# What Ribonuclease P subunit p25 asks of a nanobody

The target is Ribonuclease P subunit p25 from Anthozoa; the binder is a nanobody.

Target sequence: MENYTRLNSRPVVEDPKEPWDIYVGNGSKVKAVISKALKILEESGEKVVLIGFGPTLNKTITCVEIIKRKKQDLHQNNKLFYKKMEDTWVPNQEGLDRLTVTRNVPAIKIVLSKTPLDENEPG

Starting nanobody, the first parent sequence: QVQLQESGGGLVQAGGSLRLSCVASGRTSSDDLMVWFRQAPGKERKFVAAIFRRFTLAAESVKGRFTISRDNAKNTVHLQMNSLKPEDTAVYYCHSFDLKSDDEYWGKGTQVTVSS

In silico complex, binder last:
Amino acid sequence: MENYTRLNSRPVVEDPKEPWDIYVGNGSKVKAVISKALKILEESGEKVVLIGFGPTLNKTITCVEIIKRKKQDLHQNNKLFYKKMEDTWVPNQEGLDRLTVTRNVPAIKIVLSKTPLDENEPG
Amino acid sequence: QVQLQESGGGLVQAGGSLRLSCVASGRTSSDDLMVWFRQAPGKERKFVAAIFRRFTLAAESVKGRFTISRDNAKNTVHLQMNSLKPEDTAVYYCHSFDLKSDDEYWGKGTQVTVSS
């Protein structure tokens, strides 16, 4: 895509969001993610779910490792799946049309729970 | 372009072990996300284990029994499967994803059958 600039990127299918979900984005701060996760667990929450996409996989895994060191006896289920994304590209020069390209982006969903987890549950 | 070749599948009794290998040919790097998936007959393909740089991740159903590792010198990813159960019966697929370019590749799969 040397003659194009990516205008935006959006999922083909939007997933429903739950109160225990924490989406880890490029701008997310590790300390803030950890604090939010611990708050959810301490305020009568049974579980917290950390969700990372593409470049945030490292940050998400790192956050989970730190949370587990700070709160003992958490059960962990991990799911890796691919989310279909739609990118819109605009040309850098006149005479060319916009392009829409689909791609798969790896996503991780890590459930941390005070109680044992059923691996057959959807992540 | 990358090509992935799985090997090491076969028939094994419950409680046994197998070591799967995935050899990558072509350009690879330690920055690739390498994943093992499995698909039982009539079921969706499910995540088994992943390795990315120094981090590893495993599905809860295989935690403590399966270990993923990478030999960068040989461009090979391994899945050591211990304490195998009939529920582990599936075709195991190797998958490579370059997080920078979004290029992805799949192997053709290797059959693992665990008898009781």

Structures and outcomes alike are computed, not measured: each effect reported here rests on how favorably a structure prediction model rates the interface. Residues are numbered sequentially along each chain.

## 1. F97->L

F97 sits in the binder's CDR3, where its ring lies against the target's Y82, N104 and P106. What happens if F97->L keeps the side chain greasy but removes the ring?

The design is a poorer predicted binder, and the parent sequence stays as it was. L97 finds no settled place in the model. A likely reason is that L, though hydrophobic, cannot offer the flat aromatic face that F brings to Y82 and P106.

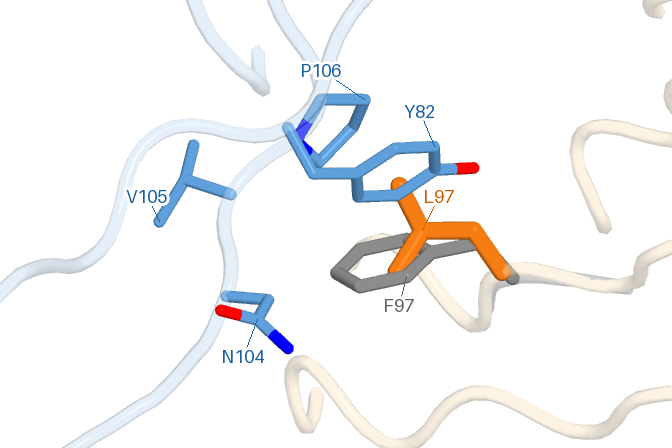
Close-up of F97->L laid onto the earlier design's pose, with the old side chain gray, the new one orange and the target's Y82, N104, V105 and P106 blue. Dashes in these pictures mark polar contacts in a single prediction; the description keeps to bonds found in a majority of the models.

## 2. F55->D

In CDR2, the binder's F55 packs against the target's N58, I61 and E65. Can a small, charged side chain serve here instead, as in F55->D?

The replacement is expected to hurt binding, so F55 is kept. The model gives D55 no reliable position. Charge probably matters: D is negative, as is the target's E65, and it has nothing greasy to offer I61.

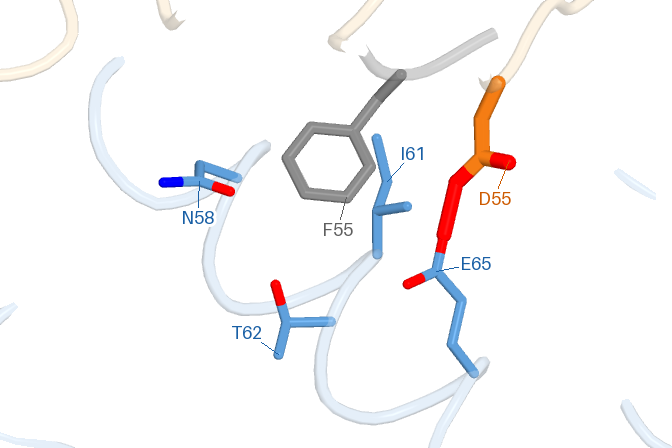
Close-up of F55->D with the target's N58, I61, T62 and E65.

## 3. E104->Q

Binder E104, in CDR3, hydrogen-bonds to the target's N104. Does that contact need a negative charge, or would the neutral look-alike in E104->Q do as well?

Predicted binding is essentially unchanged, and the parent sequence keeps its E. The side chain of Q104 now hydrogen-bonds to the backbone of the target's N104, while the binder's L57 gains contact with the target's I108. Q is close to E in size and can still hydrogen-bond, which may be why the charge seems to matter little.

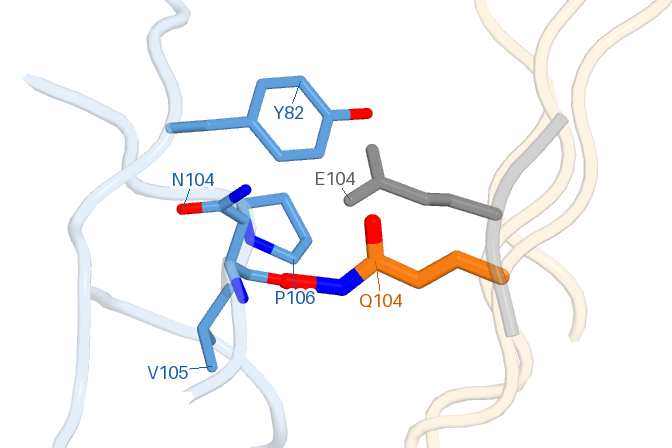
Close-up of E104->Q with the target's Y82, N104, V105 and P106.

## 4. L99->S

L99, also in the binder's CDR3, rests on the target's G54 and P106. If L99->S trades this greasy side chain for a small polar one, what becomes of the contact?

The design is predicted to bind less well, and L99 remains in the parent sequence. S99 has no clear placement against the target. It is probably too short and too polar to replace L's hydrophobic contact with P106.

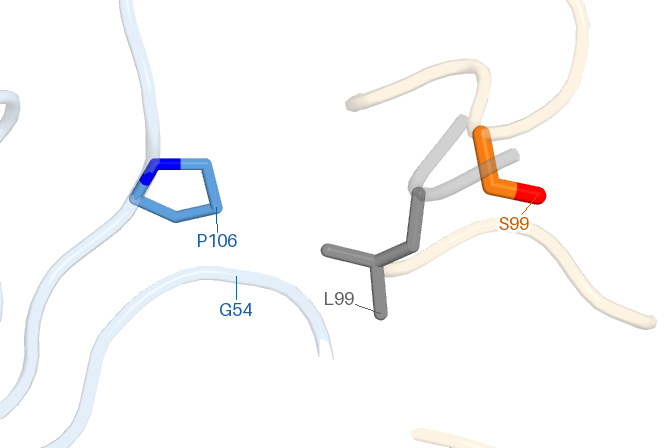
Close-up of L99->S laid onto the earlier design's pose, with the target's G54 and P106.

## 5. L57->V

The binder's L57, in CDR2, packs on the target's N78. Would a shorter hydrophobic side chain, L57->V, make a difference?

This design is a better predicted binder, so V57 is carried forward. V57 touches both N78 and K79, and the whole pose shifts. The binder's F52 gains I61, R53 gains a hydrogen bond to N58 and F55 gains N78, while V35 loses L80 and F47 loses N78 and K79. Perhaps the smaller side chain lets CDR2 settle differently, though with so much moving at once this is tentative.

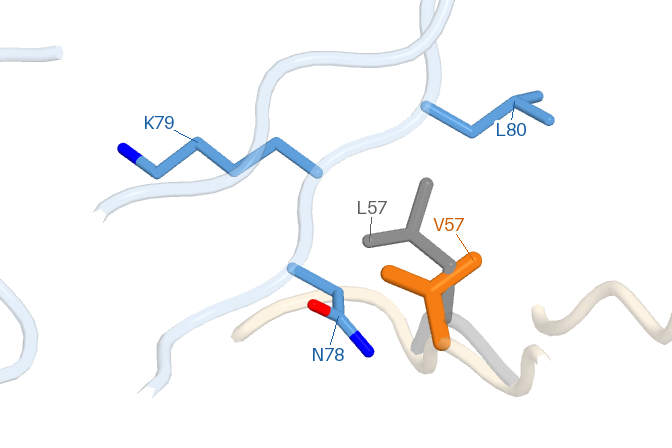
Close-up of L57->V, the old binder laid onto the new pose, with the target's N78, K79 and L80.

## 6. L33->I, R54->N and L99->V

Three replacements now arrive together. In the new parent sequence, binder L33 (CDR1) packs on the target's L80 and P106, R54 (CDR2) forms a salt bridge with E65, and L99 (CDR3) packs on G54 and the target's L57. Can L33->I, R54->N and L99->V stand in for them?

Predicted binding is sharply reduced, and none of the three is kept. All three new side chains lack a dependable position. N is uncharged and cannot form R54's salt bridge, which may contribute, but the trio does not show which replacement matters most.

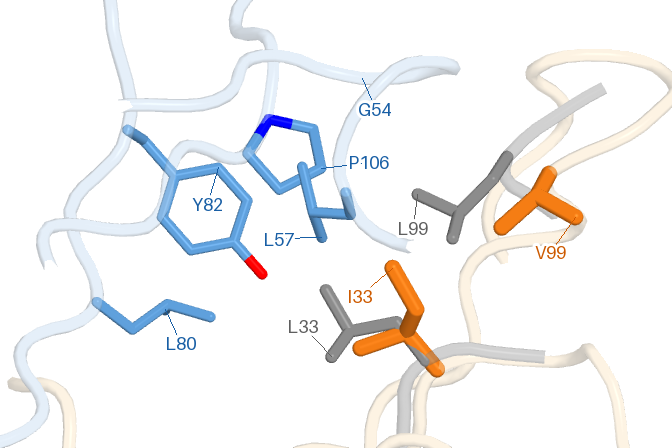
Close-up of L33->I and L99->V laid onto the earlier design's pose, with the target's G54, L57, L80, Y82 and P106.

## 7. L99->T

Suppose only the binder's L99 changes, again from its place on the target's G54 and L57. T is bulkier than S but still polar; how does L99->T fare?

It is expected to hurt binding badly, and L99 stays. The model cannot place T99 with confidence. In this setting, the likely cost is L's hydrophobic contact with the target's L57, which a smaller, more polar side chain matches poorly.

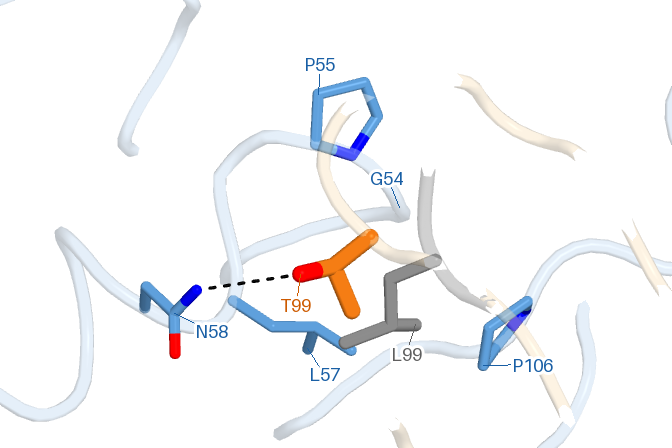
Close-up of L99->T with the target's G54, P55, L57, N58 and P106.

## 8. D102->E

Binder D102, in CDR3, forms a salt bridge with the target's R103. What if D102->E keeps the negative charge but lengthens the side chain?

The replacement is predicted to boost binding, and E102 joins the parent sequence. Yet the modelled salt bridge is gone: E102 packs on P55 instead. Elsewhere, the binder's F52 loses the target's L57 and its L99 loses G54. These contacts do not explain the gain; the most one can infer is that a longer acid suits this spot.

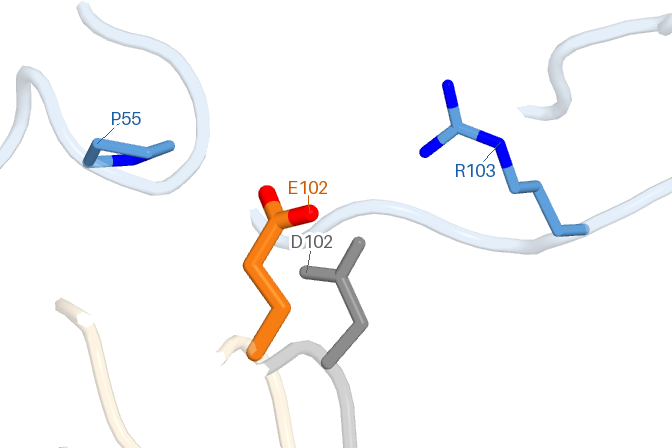
Close-up of D102->E with the target's P55 and R103.

## 9. V57->M

Return to CDR2, where the binder's V57 now packs on the target's N78, K79 and L80. Would the longer, more flexible side chain of V57->M reach further?

Predicted binding drops a long way, so V57 is retained. M57 has no well-defined place in the model. Its extra length and flexibility may be hard to accommodate with the neighbors it has here.

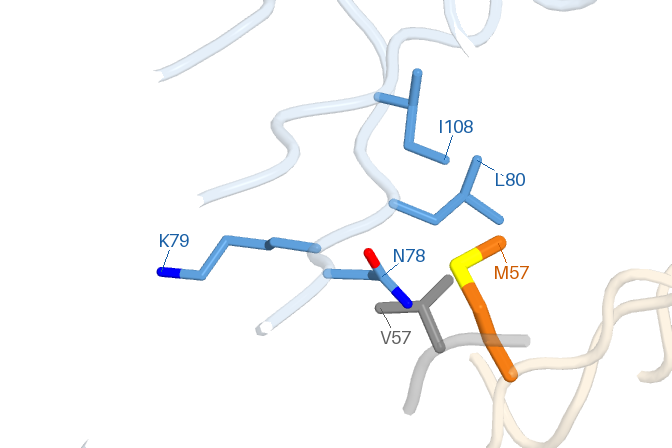
Close-up of V57->M with the target's N78, K79, L80 and I108.

## 10. F55->P

Binder F55 now reaches the target's I61, N78, I108 and I110. What does CDR2 do if F55->P swaps the ring for a compact, rigid residue?

The design is a far poorer predicted binder, and F55 is kept. P55 holds on only to I61, and the pose shifts. The backbone hydrogen bond from the binder's T56 to N78 disappears, V57 loses K79 and L99 loses the target's L57. V57 does gain I108, and H95 packs on and hydrogen-bonds to Y82. Losing most of F's broad hydrophobic contact is the likely cost.

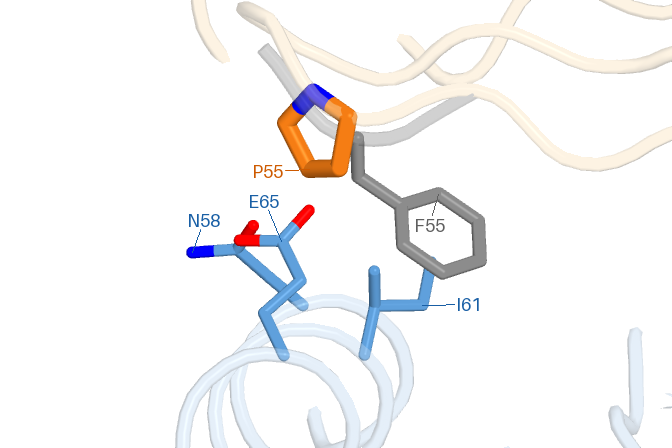
Close-up of F55->P, the old binder laid onto the new pose, with the target's N58, I61 and E65.

## 11. L33->E

In CDR1, the binder's L33 packs on the target's L80 and P106. Could a charged side chain, L33->E, live there?

It is expected to hurt binding severely, and L33 remains. E33 is left without a trustworthy position. A negative charge facing hydrophobic L80 and P106 probably gains nothing to make up for leaving water.

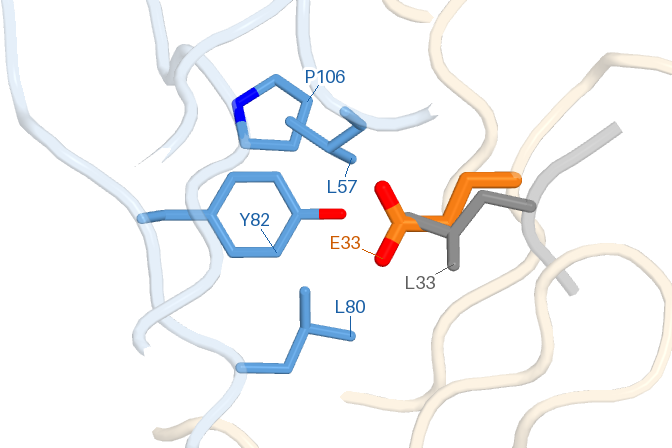
Close-up of L33->E with the target's L57, L80, Y82 and P106.

## 12. F52->L

Binder F52, in CDR2, packs on the target's N58 and I61. Is a ring needed here, or will F52->L do?

Binding is predicted to improve, and L52 is carried forward. L52 touches the target's L57 as well as N58 and I61. Nearby, the binder's R53 gains a hydrogen bond to T62, F97 gains G54 and L99 gains N58. A flexible, branched side chain may simply fit among L57 and I61 better than a flat ring.

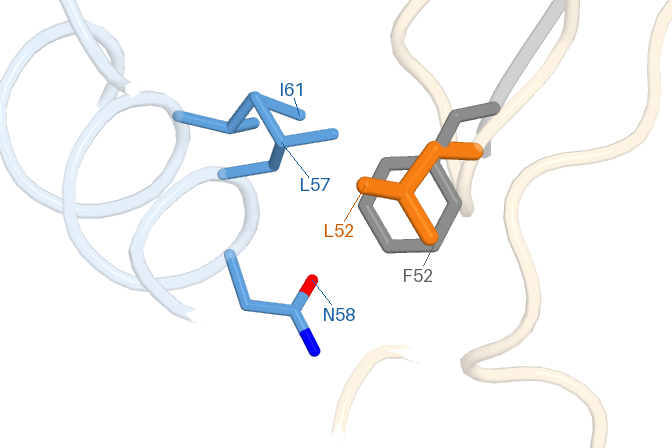
Close-up of F52->L with the target's L57, N58 and I61.

## 13. F55->Y, F97->V and L99->T

The next three replacements span two loops. Binder F55 packs on the target's I61, N78, I108 and I110; F97 on G54 and P106; L99 on N58. What do F55->Y, F97->V and L99->T do together?

Predicted binding falls steeply, and all three are dropped. Y55 packs on I61, E65 and I110 and hydrogen-bonds to E65; T99 hydrogen-bonds to N58; V97 has only a faint contact with P106. D31 also gains N58, but L33 loses L80 and the T56 backbone hydrogen bond to N78 is lost. New hydrogen bonds evidently do not make up the difference. V97's lack of a ring is one plausible cause, but the three cannot be separated.

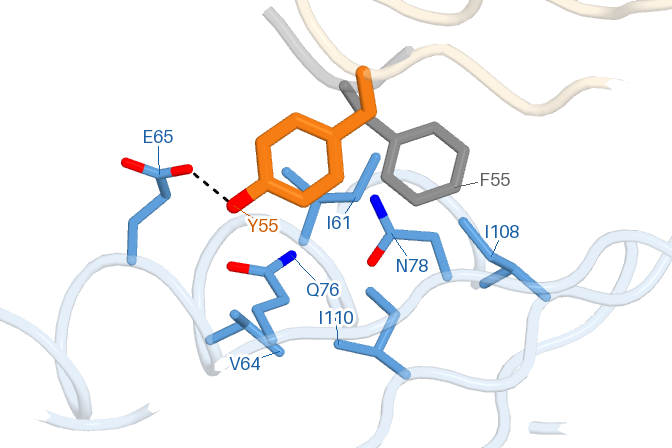
Close-up of F55->Y with the target's I61, V64, E65, Q76, N78, I108 and I110.

## 14. V57->M, F97->Y and L99->T

Now V57->M and L99->T return, joined by F97->Y. The parent's V57 packs on the target's N78 and K79, F97 on G54 and P106, and L99 on N58. Does the company a residue keep change its effect?

This design is a better predicted binder, and all three replacements are carried forward. M57 spreads over N78, K79, L80 and I108. Y97 keeps a ring on G54 and P106 and adds the target's L57, while T99 packs on that L57 and hydrogen-bonds to N58. The binder's D31 gains packing and a backbone hydrogen bond at N58, and V35 gains L80, though F55 gives up N78 and I108. The wider contacts may explain the gain, but credit belongs to the set.

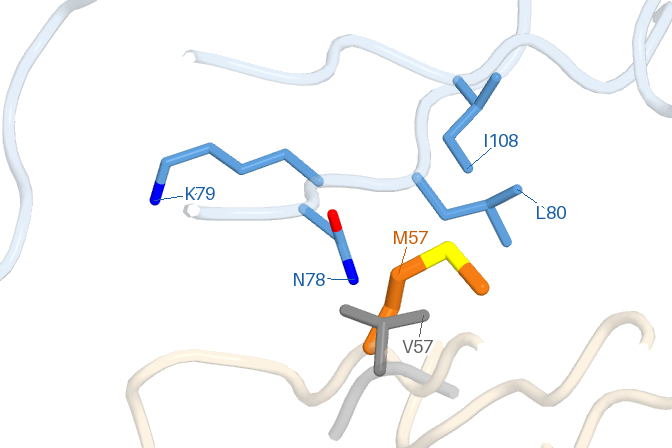
Close-up of V57->M with the target's N78, K79, L80 and I108.

## 15. L52->G

Binder L52 packs on the target's L57 and I61. How much does that side chain matter? L52->G removes it.

Predicted binding is greatly diminished, and L52 stays. G52 makes no lasting contact with the target. The binder's D31 loses N58 and V35 loses L80, despite new hydrogen bonds from R54 to T62 and H95 to Y82. With no side chain, G leaves the hydrophobic L57 and I61 without their partner.

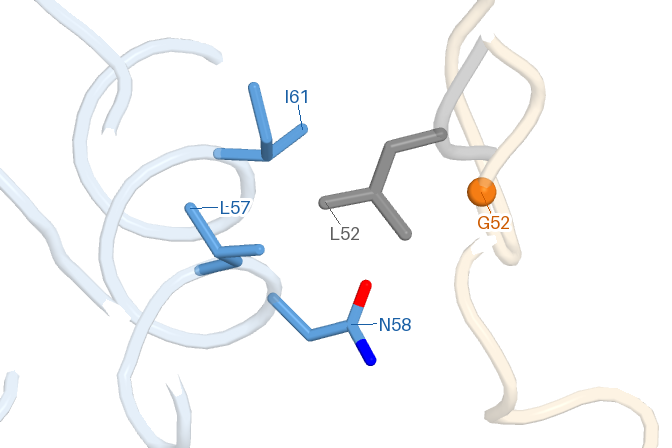
Close-up of L52->G with the target's L57, N58 and I61.

## 16. R53->G, F55->L and E102->Q

Three binder residues change at once. R53 packs on the target's I61, hydrogen-bonds to T62 and forms a salt bridge with E65; F55 packs on I61, V64, E65, Q76 and I110; E102 bridges R6 and R103 and packs on P55. What follows from R53->G, F55->L and E102->Q?

The design is predicted to bind less well, and the parent sequence is unchanged. G53 has no stable contact, L55 keeps I61 and touches N78, and Q102 retains only P55. L33 also loses L80, and the T56 backbone hydrogen bond to N78 goes. Two charged partnerships vanish along with a ring, a reasonable explanation that still does not rank the three.

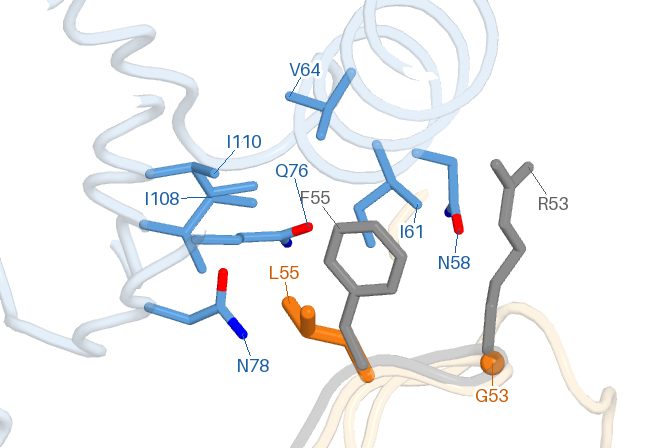
Close-up of F55->L and R53->G with the target's N58, I61, V64, Q76, N78, I108 and I110.

## 17. L33->W

If the binder's L33 does well on the target's L80 and P106, would a much larger hydrophobic side chain, L33->W, do more?

It is expected to hurt binding strongly, so L33 is kept. W33 actually touches more, adding the target's L57 to L80 and P106. But V35 loses L80, M57 loses I108 and T56 loses its backbone hydrogen bond to N78. The bulk of W probably disturbs its neighbors.

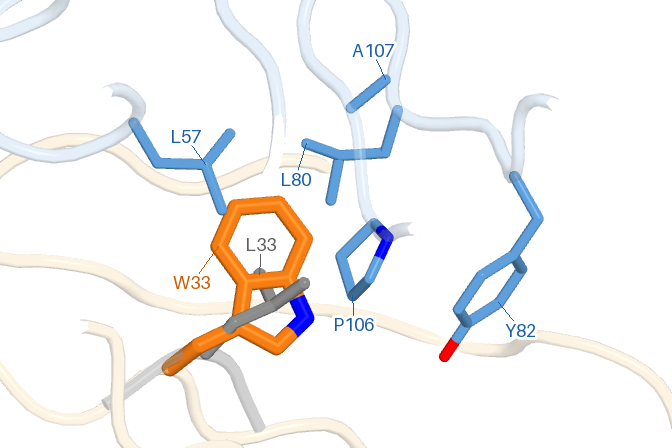
Close-up of L33->W with the target's L57, L80, Y82, P106 and A107.

## 18. L52->V

One more question for the binder's L52, which packs on the target's L57 and I61: does a shorter, branched side chain, L52->V, suffice?

Predicted binding is about the same, and L52 is retained. V52 keeps I61 but not L57; the binder's L33 picks up L57 instead, and R53 gains a hydrogen bond to N58. These gains may offset the smaller side chain's lost contact.

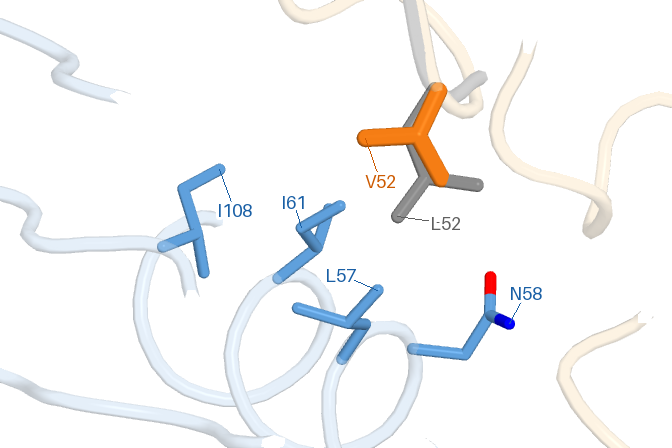
Close-up of L52->V with the target's L57, N58, I61 and I108.

## What this target wants from a binder

The best design overall is the one that took on M57, Y97 and T99 together, on top of E102 and L52. Its predicted binding is far better than the starting nanobody's.

Final sequence: QVQLQESGGGLVQAGGSLRLSCVASGRTSSDDLMVWFRQAPGKERKFVAAILRRFTMAAESVKGRFTISRDNAKNTVHLQMNSLKPEDTAVYYCHSYDTKSEDEYWGKGTQVTVSS

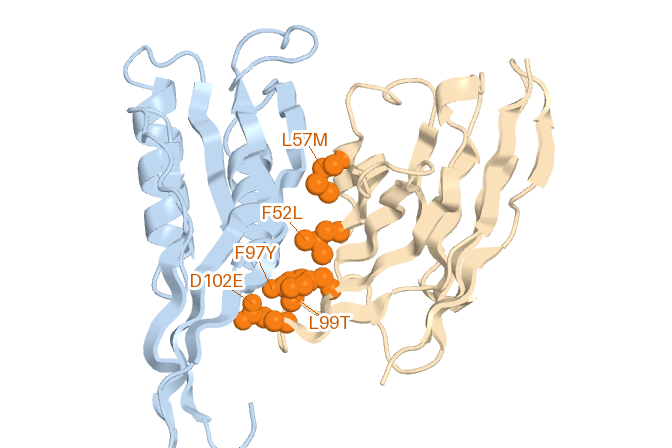
The whole final complex, target pale blue and binder pale orange, with the side chains that differ from the start as orange spheres.

The predictions favor a mostly hydrophobic binder surface, edged with well-placed polar and charged groups.

At position 33, facing the target's L80 and P106, they favor L: E and W both fare much worse alone, and I does so in company. Position 52 wants a mid-sized hydrophobic side chain against I61: L improves on F, V matches L, and G fails to fill the space. At position 55, keep F. D and P are poorer alone, and Y and L appear only in designs that do worse.

Position 97 seems to want a ring near G54 and P106. L is poorer alone, while Y succeeds only as part of a set. Positions 57 and 99 depend on context: M57 and T99 each look harmful alone in earlier parents, yet belong to the best design, so test them with their neighbors.

For charge, favor E at 102, near the target's R6 and R103. R53 and R54 can each pair with the target's E65, though their replacements were tried only in groups. E104 tolerates Q.

Above all, avoid a negative charge at 33 or 55, avoid oversized side chains at 33, and do not judge a replacement by its number of contacts alone.